# Nanobody mutants against a bacterial four-helix bundle protein

Target, the four-helix bundle protein: MTQLQNKFDLEDRTAKLGETVIDFCRTCTQDVISKPLISQIIRSSTSIGANYMEANGACSKKDFRNKIFICKKEAQETKHWLRMLTKCFPDKKEELLAIWKEAQELTLIFQKITSSIDN

Starting nanobody: QLQLVETGGGLVKPGGSLRLSCVVSGFDVQVLKIAWVRQAPGKELEWVSTIWDILDIIYYEDSVRGRFTISTDNAKNTLYLQMSSLKPEDTAVYYCARSLSGRPWLLSGLDPWGQGTQVTVSS

The site combines helical target residues, including F8, N56, I113 and I117, with loop residues such as A58 and C59. Structures and binding outcomes here are all predictions, with no measured affinities behind them.

Numbering is sequential along each chain, not by an antibody scheme, and residues belong to the nanobody unless marked as the target's. Each mutant is compared with its parent, the best design so far.

## F27Y, G102S, W105Q

F27 rests against target A58 and C59, the G102 backbone hydrogen-bonds to target E11, and W105 has no stable contact. What do more polar side chains do?

The mutant roughly ties in silico, so the parent stays. Y27 keeps the same partners, S102 lies against target E11, and Q105 remains free. At target N56, W52 gains packing while R98 loses a hydrogen bond, changes that may cancel.

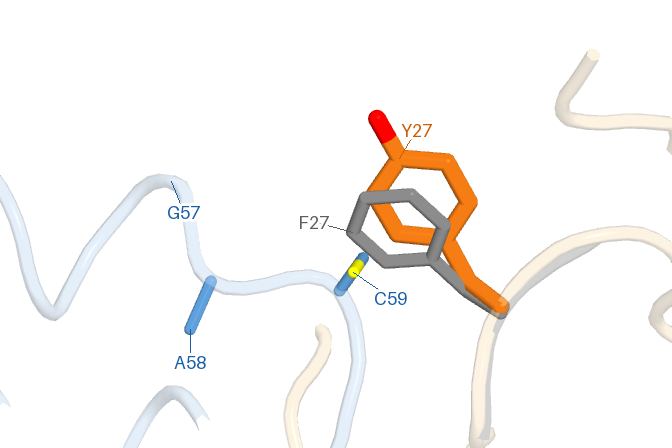
F27Y overlaid on the new pose, with the old side chain gray, the new one orange, and target G57, A58 and C59 blue. Only one of the repeated predictions is pictured each time, with dashes for its possible hydrogen bonds; the text follows the consensus of the predictions, so the two can differ.

## L55D, I57Y

In CDR2, L55 meets target I113 and I57 meets target F8. How do an acid and an aromatic ring fare there?

They underperform badly in silico, and no reliable pose emerges. Placing a carboxylate against hydrophobic surface is probably costly, though the larger tyrosine could also be responsible.

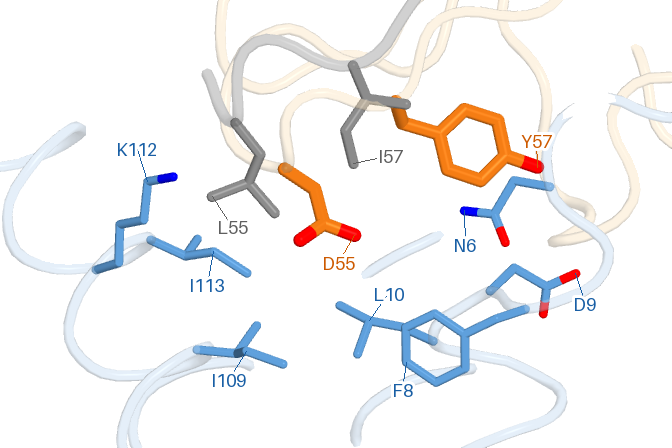
L55D and I57Y near target F8, I109, K112 and I113.

## D28P, L55M, Y59P

D28 grazes target K61, L55 contacts target I113, and Y59 hydrogen-bonds to target N6. What follows from two prolines and a methionine?

This mutant underperforms in silico, and its placement is uncertain. Proline cannot supply tyrosine's hydrogen bond and may strain the backbone at either position.

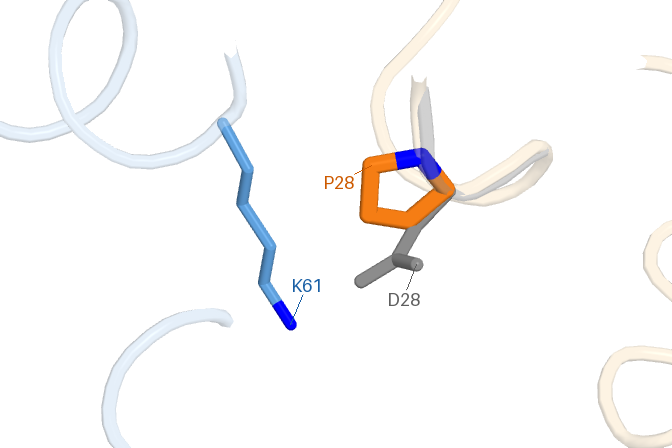
D28P beside target K61, laid onto the parent's pose.

## F27L, L100E, G102R

F27 sits on target A58 and C59, L100 brushes target E11 and N56, and the G102 backbone bonds to target E11. How does the site take a smaller hydrophobe and two charges?

The combination underperforms heavily in silico, with no dependable pose. E100 may repel target E11, and arginine may not fit where glycine did.

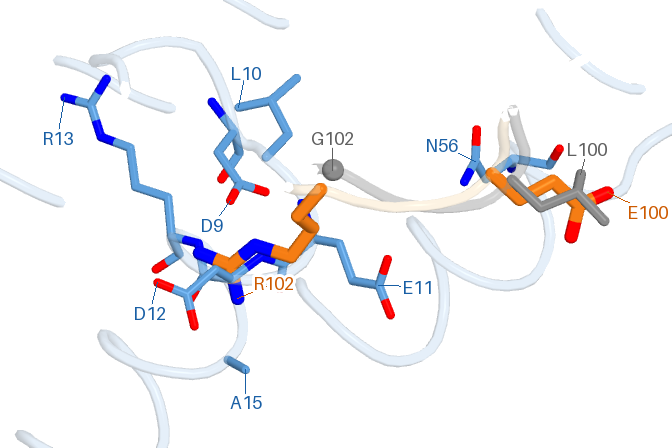
G102R and L100E on the parent's pose, near target E11 and N56.

## D28W, S101R, W105H

D28 in CDR1 only skims target K61. In CDR3, S101 skims target E11 and W105 lacks a steady partner. What happens when these peripheral positions change?

The mutant far outperforms the parent in silico and replaces it. W28 packs against target K61, F64, R65 and I117, while R101 and H105 merely graze target F8 and M1, respectively. The pose shifts: F27 reaches target F64, Q30 hydrogen-bonds to target S116, and K33 to the target F8 backbone. I54, L55 and G102 lose their respective contacts with target I117, I113 and E11.

Tryptophan plausibly suits this patch of hydrophobic and long basic side chains, although the three mutations are not separated here.

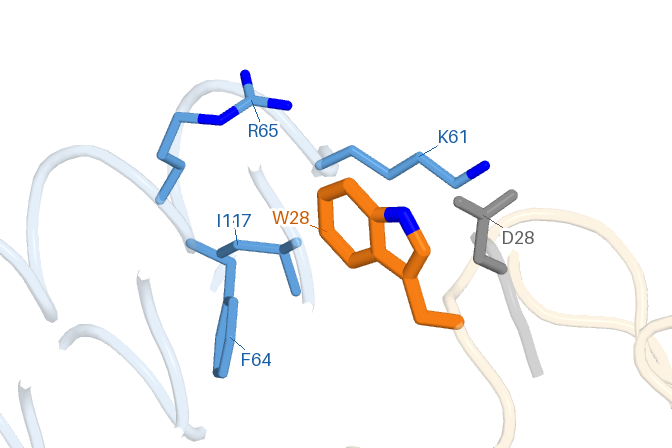
D28W among target K61, F64, R65 and I117.

## W28D, R101S

W28 now covers target K61, F64, R65 and I117, and R101 grazes target F8. What if both revert while H105 stays?

The reversion underperforms in silico. In a shifted pose, D28 hydrogen-bonds to the backbone of target C59 and K61 and contacts target S60. Salt bridges from K33 to target E11 and D56 to target K112 disappear, as does K33's bond to target F8. The new polar contacts apparently cannot replace a buried ring.

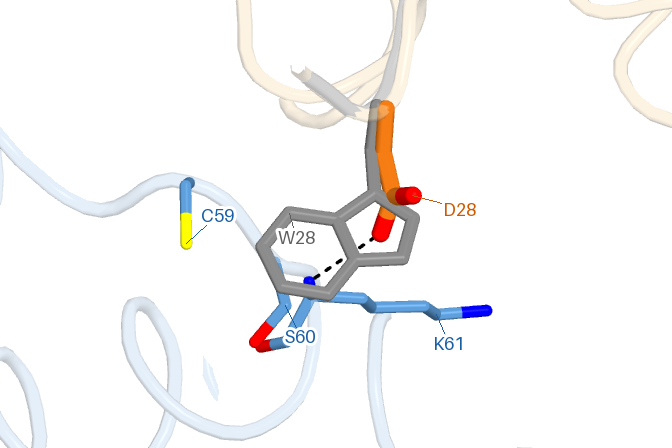
W28D overlaid on the new pose, with target C59, S60 and K61.

## G26L, D56Y, Y59R

G26 lightly touches target K61, D56 pairs with target K112, and Y59 lies on target L4 and F8, hydrogen-bonding to the former's backbone. How do the replacements compare?

In silico they underperform by a wide margin, leaving no trustworthy pose. Losing both a salt bridge and aromatic packing is a likely cause.

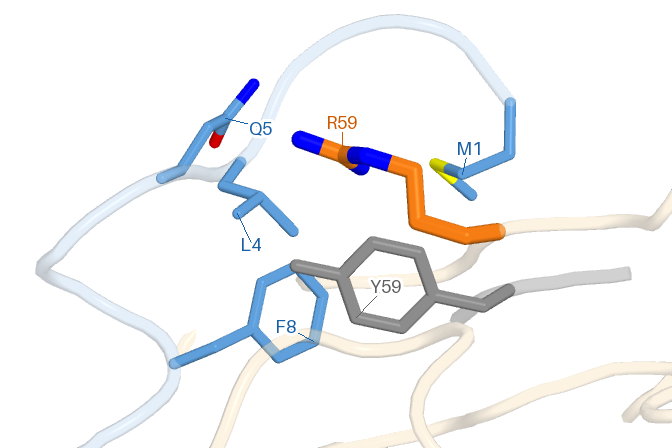
Y59R near target M1, L4, Q5 and F8.

## I54L, L55I, G102D

I54 contacts target K112 and I113, L55 contacts target I109, and G102 skirts target Q5, F8 and D9. What do two isomer swaps and an added acid do?

The result underperforms severely in silico and cannot be placed with confidence. D102 may be repelled by target D9 and E11, and altered branching could disturb CDR2 packing.

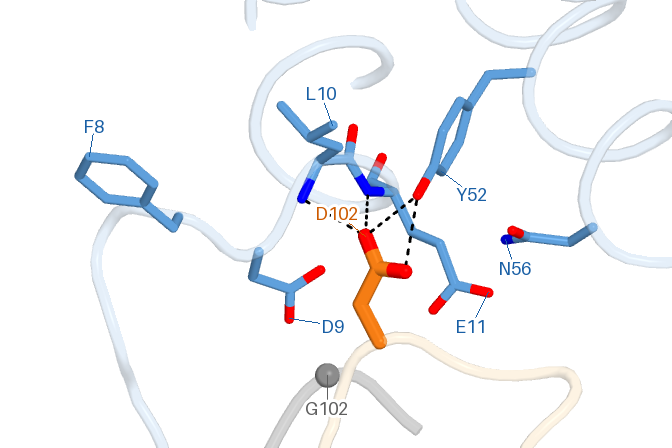
G102D near target F8, D9, L10 and E11.

## Q30H, W52D, I54V

Q30 hydrogen-bonds to target S116, W52 covers target F8 and L10, and I54 sits on target K112 and I113, with a backbone bond to the lysine. Where does this mutant rank?

It greatly underperforms the parent in silico. H30 keeps the hydrogen bond, but D52 hardly reaches target F8 and V54 retains only target I113. K33 and T50 also slip off target F8, although L55 moves onto it. Lost hydrophobic coverage probably dominates.

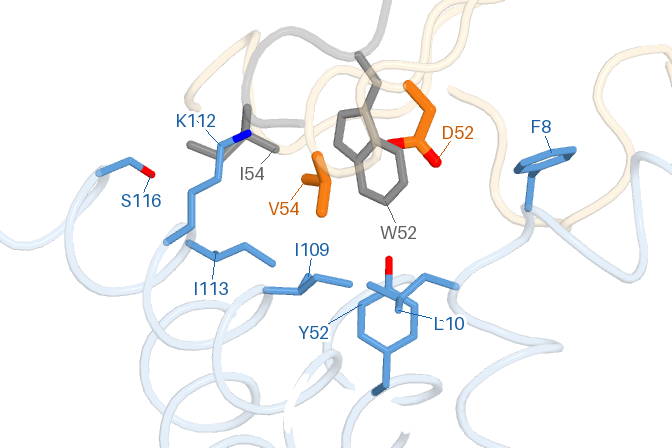
I54V and W52D with target F8, L10, K112 and I113.

## W28D, K33P

W28 occupies the patch around target F64. K33 leans on target F8, bonds to its backbone and pairs with target E11. What comes of changing both?

The pair underperforms sharply in silico, without a credible pose. The drop exceeds that of the earlier W28D mutant, suggesting a further cost from losing lysine's contacts or from proline's rigidity.

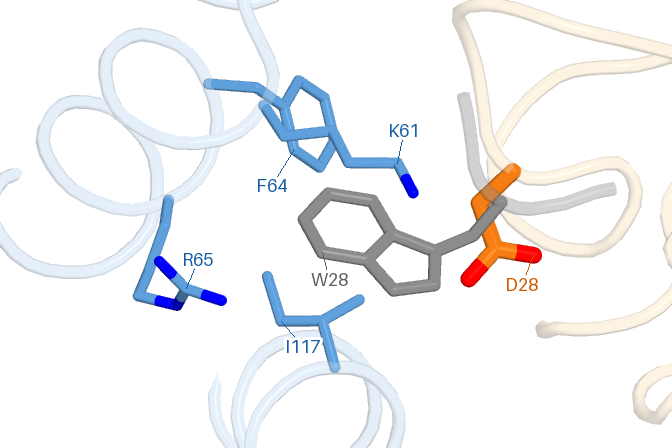
W28D on the parent's pose, with target K61, F64, R65 and I117.

## F27I, V31Y, P104M

F27 touches target S60 and F64, V31 also meets target F64, and P104 rests on target F8. Does reshaping these hydrophobic contacts matter?

The mutant underperforms markedly in silico, and its pose is unresolved. Tyrosine may crowd target F64, while removing proline may loosen CDR3.

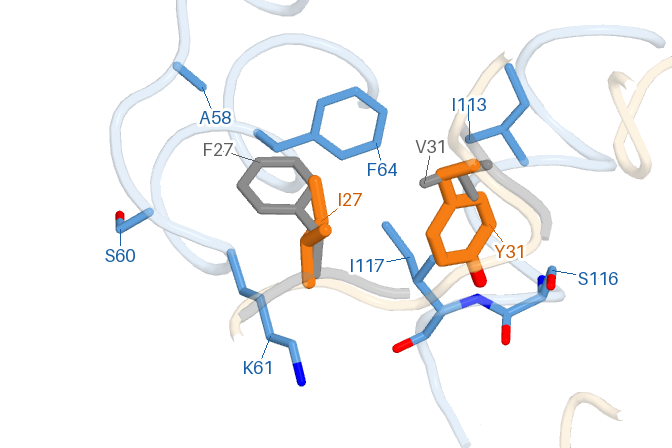
V31Y and F27I on the parent's pose, near target S60, F64 and I117.

## R98E, R101S, G102A

These CDR3 residues make only glancing contacts: R98 with target N56, R101 with target F8, and G102 with target Q5, F8 and D9. How does the altered loop fare?

It underperforms by a long way in silico, with no convincing pose. Such light contacts explain little, but a more negative loop may be ill suited to target D9 and E11.

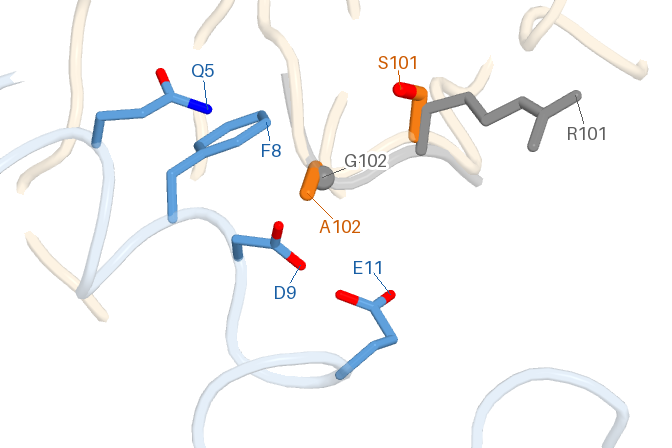
G102A and R101S on the parent's pose, beside target Q5, F8, D9 and E11.

## V31S, Y59H, R98E

V31 contacts target F64, Y59 engages target L4 and F8, and R98 brushes target N56. What does one mutation in each CDR bring?

Together they underperform strongly in silico, and no firm pose results. Smaller, more polar residues probably cover the two target phenylalanines less well, and the charge reversal may contribute.

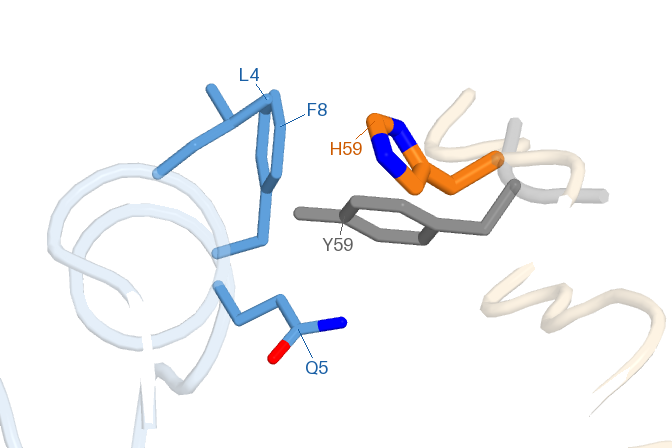
Y59H beside target L4, Q5 and F8.

## F27N, R101H, P104L

F27 lies against target S60 and F64, while R101 grazes target F8 and P104 presses on it. How does this set compare?

In silico it underperforms substantially, with no reliable placement. As with F27I and P104M, both rings are removed together, so either could be the important one.

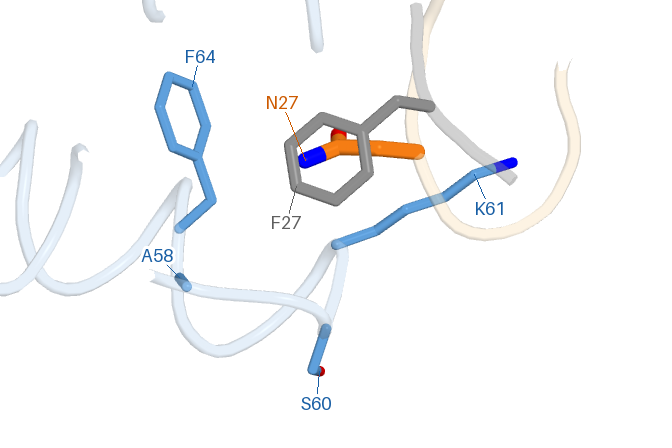
F27N near target A58, S60, K61 and F64.

## Q30G, K33P, W52M

Q30 bonds to target S116, K33 engages target F8 and E11, and W52 covers target F8 and L10. What is the effect of replacing them?

The mutant badly underperforms in silico, and its pose is doubtful. Glycine and proline cannot make the old side-chain bonds, and methionine probably covers less surface than tryptophan.

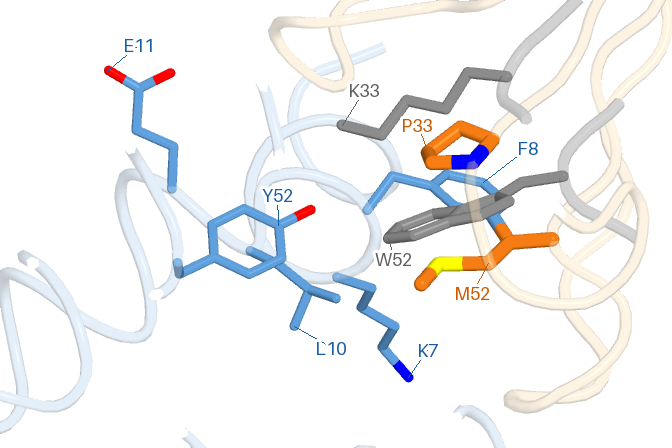
W52M and K33P near target F8, L10 and E11.

## W28D, Q30K, I57N

W28 fills the patch around target F64, Q30 bonds to target S116, and I57 rests on target K7 and F8. How do two charges and an amide fare?

They underperform heavily in silico. The pose shifts, leaving D28 and K30 just brushing target K61 and N57 scarcely touching target F8, which K33 and T50 release. New contacts from W52 to target Y52 and G102 to target E11 seem too little to offset the lost packing.

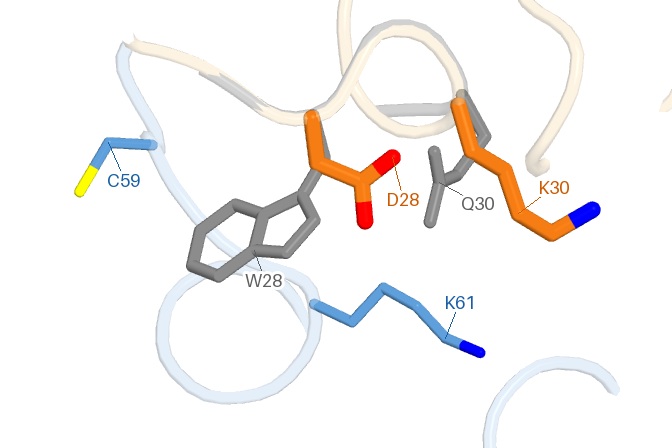
W28D and Q30K overlaid on the new pose, with target C59 and K61.

## L100K, R101S

L100 lightly touches target E11 and N56, and R101 grazes target F8. What happens when the positive charge moves back one position?

This mutant outperforms the parent in silico and is carried forward. K100 skims target N56 and G57, S101 skims target F8, and K33 loses its salt bridge to target E11. These contacts do not explain the gain, and neither mutation is tested alone.

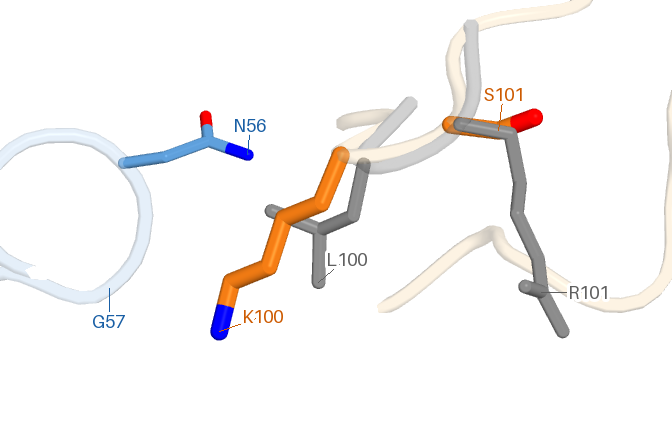
L100K and R101S with target N56 and G57.

## D56L, R98G, G102D

D56 pairs with target K112, R98 hydrogen-bonds to the target N56 backbone, and G102 skirts target F8 and D9. What does this redistribution of charge do?

The mutant underperforms severely in silico and lacks a dependable pose. Likely causes are the removal of two polar contacts and a new acid near target D9.

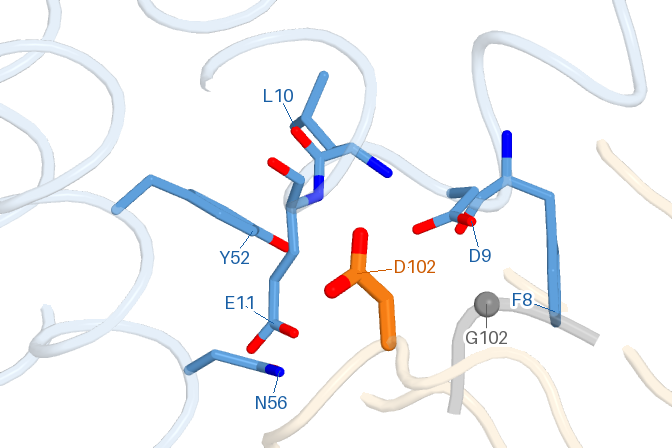
G102D on the parent's pose, near target F8, D9, E11 and N56.

## What this target wants from a binder

The best design carries D28W, L100K and W105H, with position 101 back to serine. It far outperforms the start in silico, and its predicted interface is moderately confident.

Final nanobody: QLQLVETGGGLVKPGGSLRLSCVVSGFWVQVLKIAWVRQAPGKELEWVSTIWDILDIIYYEDSVRGRFTISTDNAKNTLYLQMSSLKPEDTAVYYCARSKSGRPHLLSGLDPWGQGTQVTVSS

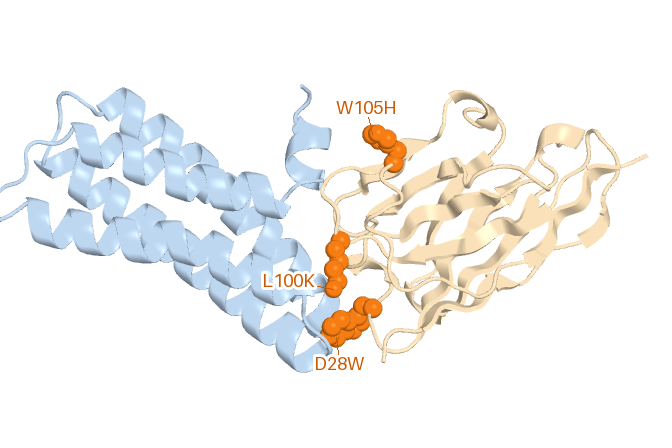
The final complex, with the target pale blue, the nanobody pale orange and side chains that differ from the start as orange spheres.

The predictions favor broad hydrophobic coverage. In CDR1, that means tryptophan at 28 against target K61 and I117, with aromatic F27 and compact V31 on target F64. Target F8 is surrounded by K33, T50, W52, I57, Y59 and P104, while aliphatic I54 and L55 cover target I113 and I109.

The favored design also keeps polar links from Q30 to target S116, D56 to target K112, and K33 and R98 to the backbones of target F8 and N56. Lysine at 100 with serine at 101 is preferred, for unclear reasons.

The predictions disfavor mutants with acids at 28, 52, 55, 98, 100 or 102, or prolines at 33 or 59. Because mutations always come in groups, each of these single-position preferences remains an inference.